How changes to a nanobody alter its predicted fit to a PH domain-containing protein

Target, a PH domain-containing protein from Sphingomonadales (possibly one domain of a longer chain): MSAREVLFVGDEKAGKEIADFVSTLLLEGEQVVIATKGIRDGCAFTNRRILIVNKQGLTGKKVEVLSIALRSITAFSVENSGTFDLDAELKVYGSGFNLVEMKFTKGYKLKPVADLLAQAIL
Binder, the starting nanobody (VHH): QVQLVESGGGLVQAGGSLRLSCAASGFTEIILQMAWYRQAPGKEREWVAAIDLGDGSTRYADSVKGRFTISRDNAKNTVYLQMNSLKPEDTAVYYCNVGTRKSPNIYTFYWGQGTQVTVSA

The two are predicted to dock like this:
């Protein structure tokens, strides 16, 4: 599995759309903790996994969801570039995939996401 | 080629009933679930009901429980939404959504074009 880049826009109201969309995939006892949406992408962090939502093609009528179990994550990093509208980059490494990169726009509060990941992998 | 054909929408008076259909064809991937969503003007698209095609279990949003019933015809890959006791707040475009498994870690979802349901007072 090659590296994947996802771009998010930190609007909590738009995140509800992502949370509702993935709700049909949730297992018993699984809850969305954090959800966020970008222009073509979205992400839901649950108490068990990361669900990355990506619209496919020009029409967006085909949507892919990548499921990454929290227990498969071995490391993560946070980097703040400051050179564009993007304030931070979150990289997630783990078993069964190589790398997932998540970029967040200015003003997005990344600490809750980092705390969730730290709690899950310790 | 993947196709989703929704039908059954229309205008109905409050208290009435409608039955929506979604026929899925052209899928080479295993279909895991079929679901209905709806979107009213100025609101976000919301989930309404889903059926798991493996075990047949059904789930409903609280706002429609007891009034709406999702069911399937596996021979035709068709899902139905029976909507009873309709209220003006059920007015929306209703979308069929089909979820498939592309690989162990990847789901693919397909949206239909939608069918309008209008419930008049």
């Amino acid at each position: 599995m090659s590296a994947r880049e996802v771009l998010f826009v930190g609007d909590e109201k738009a995140g509800k759309e992502i949370a509702d969309f993935v709700s049909t995939l949730l297992l018993e006892g699984e809850q969305v903790v954090i959800a966020t949406k970008g222009i073509r992408d979205g992400c839901a962090f649950t108490n068990r996994r990361i669900l990355i939502v990506n619209k496919q093609g020009l029409t967006g009528k085909k949507v892919e969801v990548l499921s990454i179990a929290l227990r498969s994550i071995t490391a993560f990093s946070v980097e703040n570039s400051g050179t564009f509208d993007l304030d931070a980059e979150l990289k997630v490494y783990g078993s069964g995939f190589n790398l997932v990169e998540m970029k967040f726009t200015k003003g997005y509060k990344l600490k809750p996401v980092a705390d969730l990941l730290a709690q899950a992998i310790l | 080629q993947v196709q989703l054909v929704e039908s059954g929408g229309g205008l109905v008076q409050a208290g009435g009933s409608l039955r929506l259909s979604c026929a899925a064809s052209g899928f080479t991937e295993i279909i895991l679930q079929m679901a209905w969503y709806r979107q009213a003007p100025g609101k976000e698209r919301e989930w309404v009901a889903a059926i798991d095609l493996g075990d047949g279990s059904t789930r409903y949003a609280d706002s429609v429980k007891g009034r709406f019933t999702i069911s399937r015809d596996n021979a035709k890959n068709t899902v139905y939404l029976q909507m009873n006791s309709l209220k003006p707040e059920d007015t929306a475009v209703y979308y069929c959504n089909v979820g498939t498994r592309k690989s162990p870690n990847i789901y693919t979802f397909y949206w239909g074009q939608g069918t309008q349901v209008t419930v008049s007072a």

Where does the nanobody sit? Residue numbers simply count along each chain shown, so they need not match standard antibody numbering. The modelled site on the target joins a helix, including Phe21, Thr24 and Leu25, to a strand running from Lys62 to Ser67, with Lys61 in the loop just before it. The site is mixed: Phe21, Leu25 and Val65 are greasy, Lys61 and Lys62 are positively charged, and Glu64 is negatively charged.

What does the starting nanobody place there? Mostly its third binding loop, CDR3. Binder Phe109 packs against target Phe21, Leu25 and Val65, while binder Tyr107 packs on Leu25 and Val65 and hydrogen-bonds to Arg49. Binder Lys102 forms a salt bridge with Glu64. The backbones of binder Asn105, Tyr107, Phe109 and Trp111 pair with the target backbone at Ser67, Val65, Val63 and Lys61. From CDR1, binder Gln33 reaches Thr24, and framework residue Tyr37 packs on Phe21.

How far can all this be trusted? Every structure and every outcome here is a structure prediction model's reading of the interface, not a laboratory measurement. Each round tests one or two swaps on the parent, meaning the best design so far.

What happens if a CDR3 glycine gains a long polar side chain, through G99Q? The design is a far poorer predicted binder, and the parent stays. Gly99 has no steady contact with the target, so no direct interaction is given up. With Gln99 the model no longer settles on a clear placement, so no new contacts can be read. A likely reason is size: glycine has no side chain, and glutamine needs room.

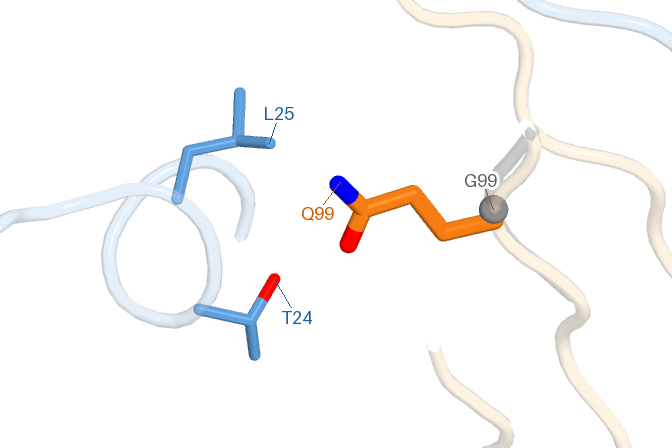
Close-up of G99Q, with the old side chain in gray, the new one in orange and target residues Thr24 and Leu25 in blue. These views use one predicted model apiece and draw its polar contacts as dashes; the text counts only contacts that most of the models share.

What if two CDR3 residues change together, K102N and Y107D? The pair is predicted to bind far more weakly, so the parent is kept. In the parent, Lys102 pairs its positive charge with target Glu64, and Tyr107 covers Leu25 and Val65 while bonding to Arg49. The model finds no reliable arrangement for the double variant. Asparagine cannot form the salt bridge and aspartate has no ring to lay on the greasy residues, which may explain the drop, but the round cannot say which swap does more harm.

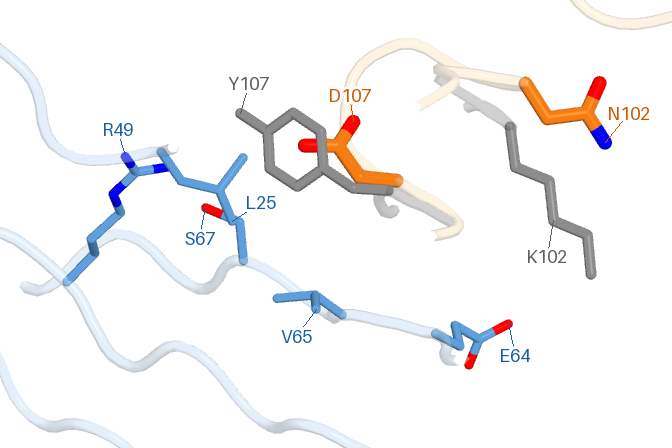
Close-up of K102N and Y107D, laid onto the earlier design's pose, with target residues Leu25, Arg49, Glu64, Val65 and Ser67.

Does the same loop accept I106R together with T108V? Yes: this version ranks better in the predictions and becomes the new parent. Ile106 only packs on target Glu64, whereas Arg106 packs there and adds a salt bridge. It also sits near target Arg4, a like charge that could work against it. Val108 still packs on Lys62, as Thr108 did, and Asn105 loses its side chain's hydrogen bond to the Ser67 backbone. The opposite charges of Arg106 and Glu64 are a plausible source of the gain, though the two swaps are not separated.

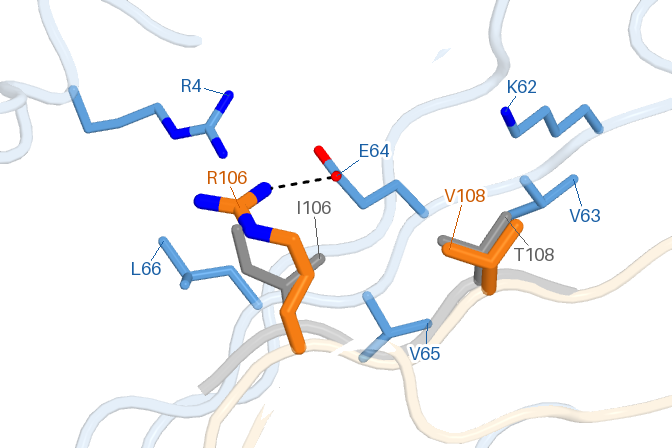
Close-up of I106R and T108V, with target residues Arg4, Lys62, Val63, Glu64, Val65 and Leu66.

Can aromatic rings serve at two CDR3 positions, with N97Y and R106F? This pair ranks far worse, and the parent is unchanged. Asn97 makes only marginal contact with target Phe21, while Arg106 holds the salt bridge to Glu64. The new pose is too uncertain to show what either ring touches. Phenylalanine carries no charge to answer Glu64, so the lost salt bridge may contribute, but a larger residue at 97 arrives at the same time and its share is unknown.

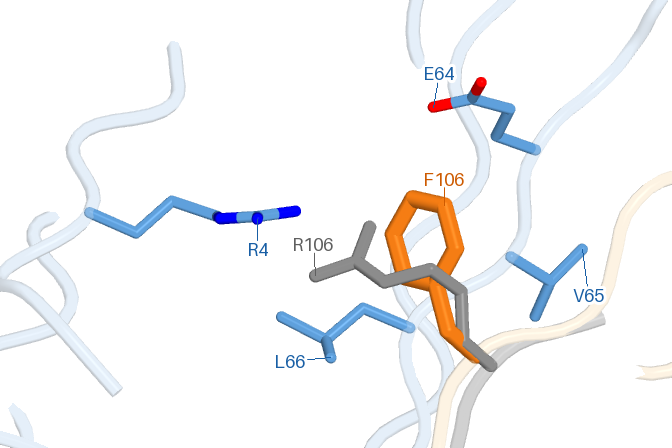
Close-up of R106F, with target residues Arg4, Glu64, Val65 and Leu66.

What do two greasier residues do, Q33F in CDR1 and N105V in CDR3? The double variant is a poorer predicted binder and is not carried forward. Phe33 gives up Gln33's hydrogen bond to target Thr24 but packs on both Thr24 and Leu25. Val105 moves its packing from Ser67 to Leu66 and keeps the backbone pairing with Ser67. These contacts do not clearly account for the loss, and neither swap can be blamed alone.

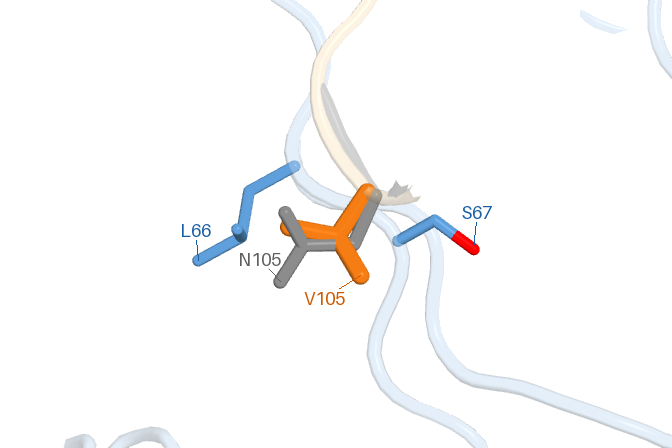
Close-up of N105V, with target residues Leu66 and Ser67.

What does D52Y do in CDR2? It is predicted to bind more tightly, and Tyr52 enters the parent. Asp52 has no steady contact with the target; Tyr52 packs on Thr24. Nearby, the side chain of binder Arg59 gains a hydrogen bond to the backbone of Ser23. The simplest inference is that a large aromatic side chain offers Thr24 a surface that the small, charged aspartate does not.

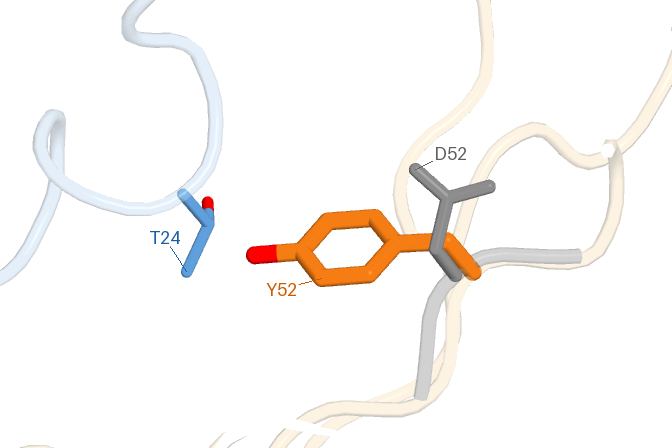
Close-up of D52Y, with target residue Thr24.

Does trimming a CDR1 side chain by one carbon matter, with I31V? The prediction is about the same, and the parent stays in place. Neither Ile31 nor Val31 has a steady contact with the target, which fits so small an effect. Arg59 loses its hydrogen bond to the Ser23 backbone, yet the overall result hardly moves.

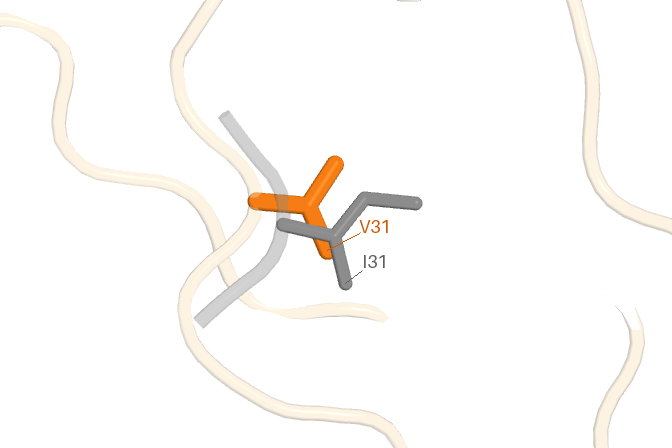
Close-up of I31V, where no target residue is close enough to be drawn.

What if G99Q returns alongside a second CDR3 swap, F109I? The combination is predicted to bind far worse, so it is set aside. This time the contacts can be read: Gln99 packs on Leu25, while Ile109 keeps Phe21, Val65 and the backbone pairing with Val63 but loses Leu25. Gln33 and Arg59 lose their hydrogen bonds to Thr24 and the Ser23 backbone, and binder Glu44 comes near Asp20, a like charge. The contact Gln99 gains evidently does not make up for the rest, though the pair leaves the blame shared.

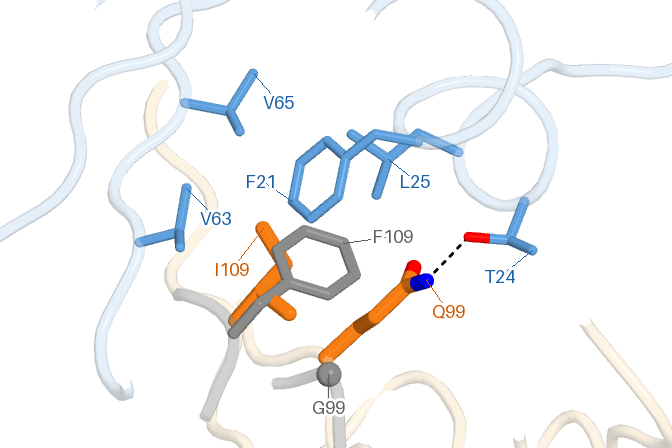
Close-up of G99Q and F109I, with target residues Phe21, Thr24, Leu25, Val63 and Val65.

And F109I by itself? It too ranks far worse, and the parent keeps Phe109. Here the swap stands alone, so the predicted loss belongs to it. Phe109 packs on Phe21, Leu25 and Val65, and with isoleucine the model offers no dependable pose. Isoleucine is greasy as well, so greasiness alone is apparently not enough; the flat ring of phenylalanine may fill this pocket in a way a branched chain cannot.

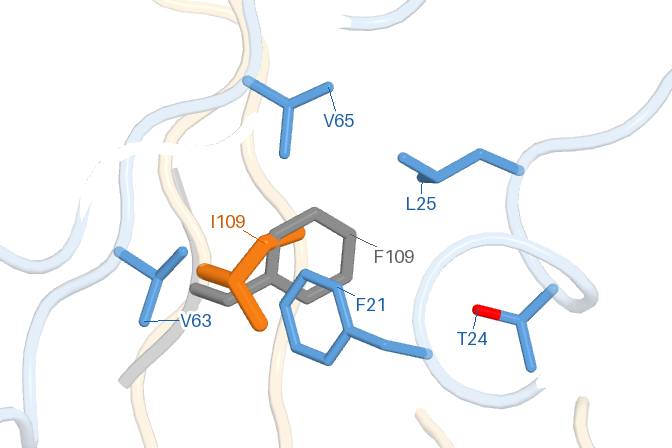
Close-up of F109I, with target residues Phe21, Thr24, Leu25, Val63 and Val65.

Can a second arginine near Glu64 help, if V108R comes with Y52S? The pair is a far poorer predicted binder, and the parent remains. Arg108 does form a salt bridge with Glu64, but the packing of Val108 on Lys62 is gone. Ser52 has no steady contact, so Tyr52's packing on Thr24 disappears, even as Gln33 begins to pack there. One possible reason is that Arg108 brings a positive charge to a spot beside Lys62, but the two swaps are not told apart.

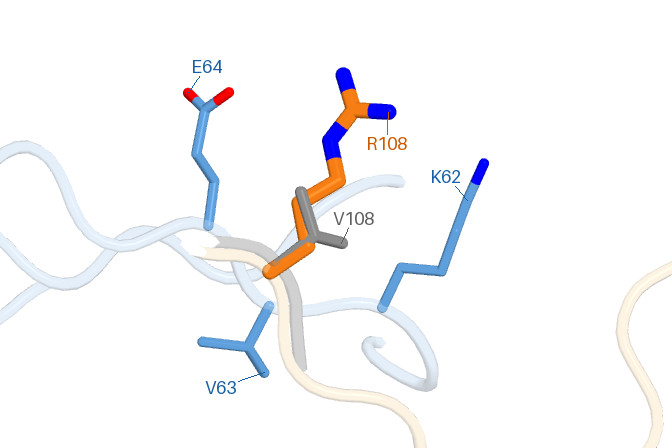
Close-up of V108R, with target residues Lys62, Val63 and Glu64.

What if the CDR1 glutamine becomes a branched, greasy residue, Q33I? The design ranks better in the predictions, and Ile33 joins the parent. Gln33 hydrogen-bonds to Thr24; Ile33 packs on it instead. Threonine carries a methyl group as well as a hydroxyl, so an apolar neighbor may suit it here. The earlier Q33F does not contradict this, since it was tried only together with N105V.

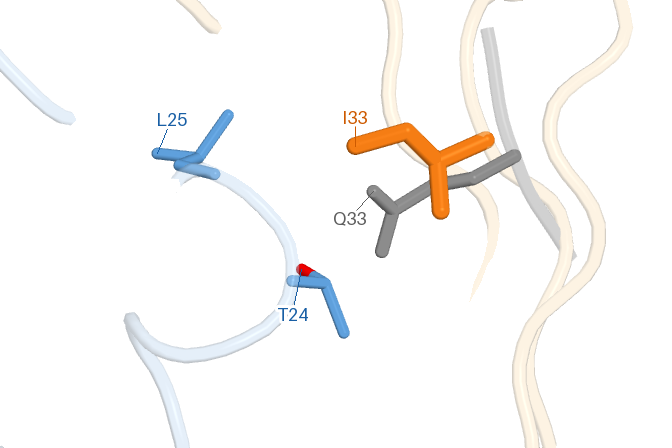
Close-up of Q33I, with target residues Thr24 and Leu25.

How does the loop take Y107Q and V108P together? It is predicted to bind far more weakly, and neither swap is kept. In the parent, Tyr107 packs on Leu25 and Val65 and pairs its backbone with Val65, while Val108 packs on Lys62. The variant yields no pose clear enough to show what survives. Glutamine lacks the aromatic ring that covers the two greasy residues, a likely part of the trouble, but proline stiffens the backbone next door and its share cannot be isolated.

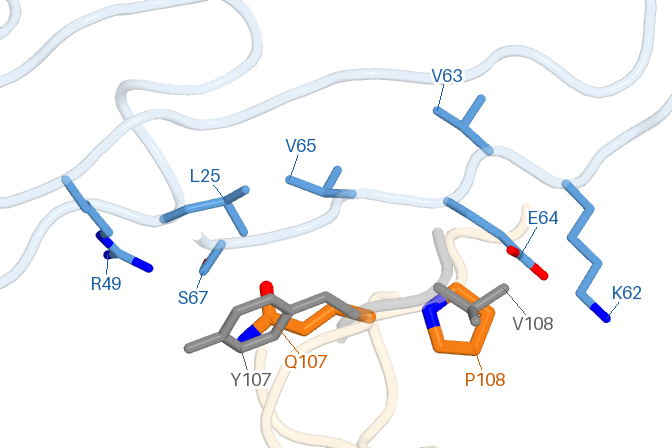
Close-up of Y107Q and V108P, with target residues Leu25, Arg49, Lys62, Val63, Glu64, Val65 and Ser67.

Does the hydroxyl of Tyr110 matter, when Y110F removes it? The predicted binding is essentially level with the parent, which stays as it is. Both Tyr110 and Phe110 pack on target Lys62. The ring, common to both, seems to be what counts for this contact, and the hydroxyl appears to add little.

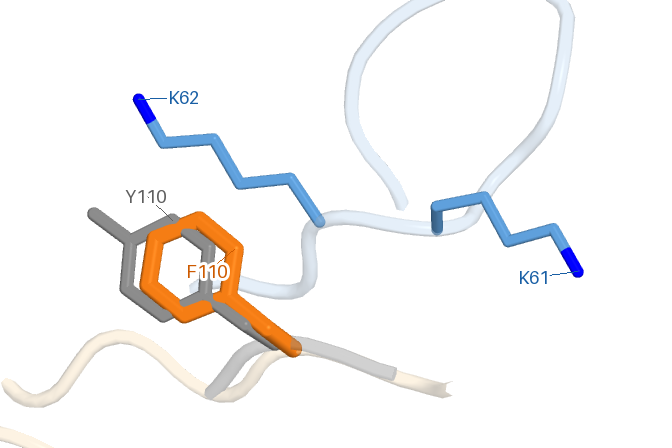
Close-up of Y110F, with target residues Lys61 and Lys62.

What if that side chain goes altogether, with Y110G? The result is a poorer predicted binder, and Tyr110 is retained. The packing on Lys62 vanishes, leaving Gly110 with only a faint contact to Lys61. Since this is the only swap, losing the ring's surface over the lysine is a reasonable explanation.

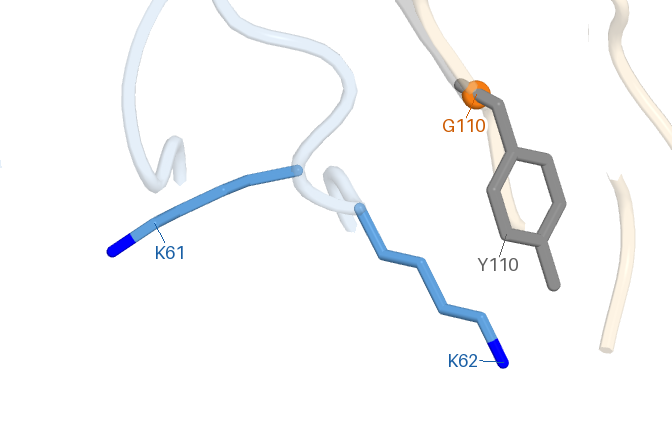
Close-up of Y110G, with target residues Lys61 and Lys62.

Would a smaller greasy residue do in CDR2, as in Y52V? It is predicted to bind worse, so the parent keeps Tyr52. In the parent, Tyr52 packs on Thr24 and its side chain hydrogen-bonds to the Thr24 backbone; Val52 has no steady contact. Tyr37 also loses a hydrogen bond to the Phe21 backbone and Trp47 its packing on Thr24, while Gln113 gains a hydrogen bond to Lys61. Valine is probably too small to replace what tyrosine does here.

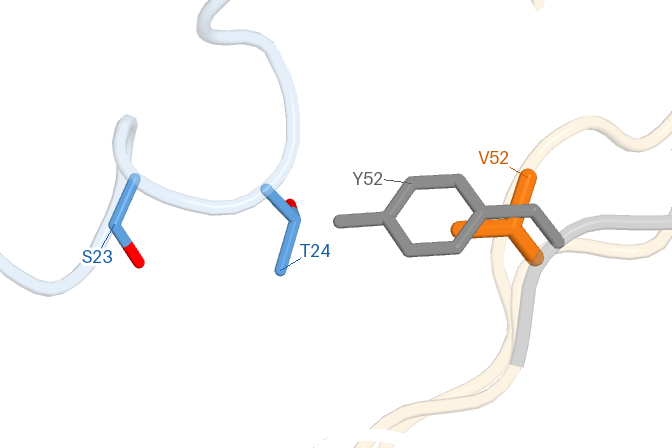
Close-up of Y52V, with target residues Ser23 and Thr24.

Can leucine and serine stand in for two neighboring rings, with F109L and Y110S? This version ranks worse, and the parent is unchanged. Leu109 packs on Phe21, Thr24, Leu25 and Val65 and keeps the backbone pairing with Val63, so its contacts look intact. Ser110 only grazes Lys61 and Lys62. Ile33, Glu44 and Trp47 gain packing on Leu25, Glu17 and Ser23. The lost ring at 110 may outweigh these gains, though the leucine could also contribute.

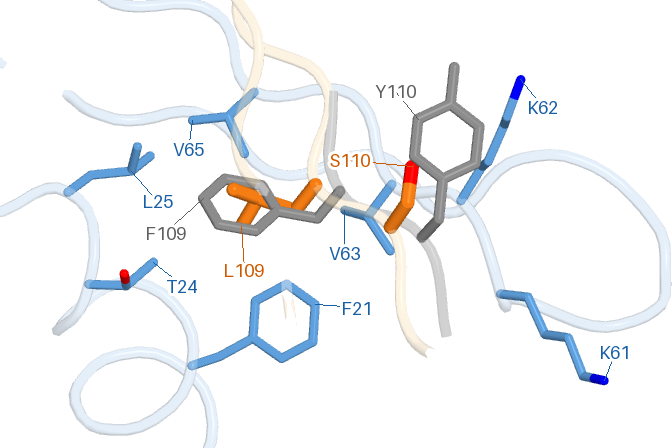
Close-up of F109L and Y110S, with target residues Phe21, Thr24, Leu25, Lys61, Lys62, Val63 and Val65.

Which design comes out best overall? It is the parent carrying I106R, T108V, D52Y and Q33I, predicted to bind far better than the starting nanobody, with a confidently modelled interface.

Best design, full sequence: QVQLVESGGGLVQAGGSLRLSCAASGFTEIILIMAWYRQAPGKEREWVAAIYLGDGSTRYADSVKGRFTISRDNAKNTVYLQMNSLKPEDTAVYYCNVGTRKSPNRYVFYWGQGTQVTVSA

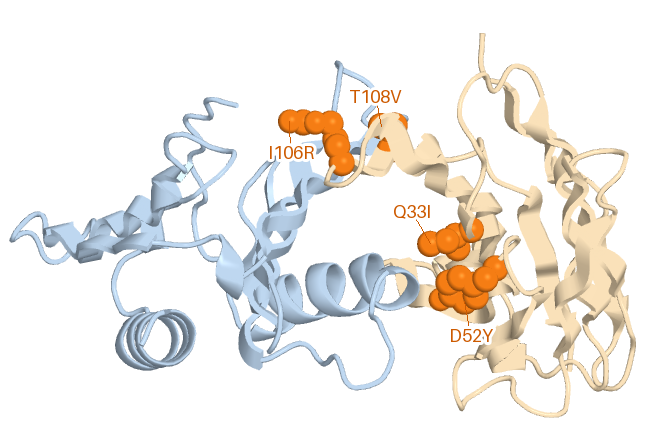
The whole final complex, with the target in pale blue, the binder in pale orange and the side chains that differ from the start shown as orange spheres.

What, then, does this target want from a binder? The predictions favor an aromatic residue at 109 over Phe21, Leu25 and Val65: isoleucine alone is far worse there, and leucine does not rescue a design that also loses Tyr110. At 110 they favor a ring over Lys62, with tyrosine and phenylalanine about equal and glycine worse. Tyrosine at 107 looks valuable beside Leu25 and Val65, although both of its replacements came with a second swap.

What suits the charged and polar parts? Glu64 appears to welcome positive charge from Lys102 and Arg106, but the evidence comes from paired swaps, and an arginine at 108 did not help in its pairing. Valine at 108, packed on Lys62, belongs to the best design without having been tested alone. Around Thr24, the predictions favor isoleucine at 33 and tyrosine at 52, where valine is worse.

What is best avoided? Glutamine in place of Gly99, first of all, and the loss of the rings at 109 and 110. Position 31 tolerates a small trim, while the effect of valine at 105 remains open. A new contact is no guarantee either: several variants gain one and still rank lower.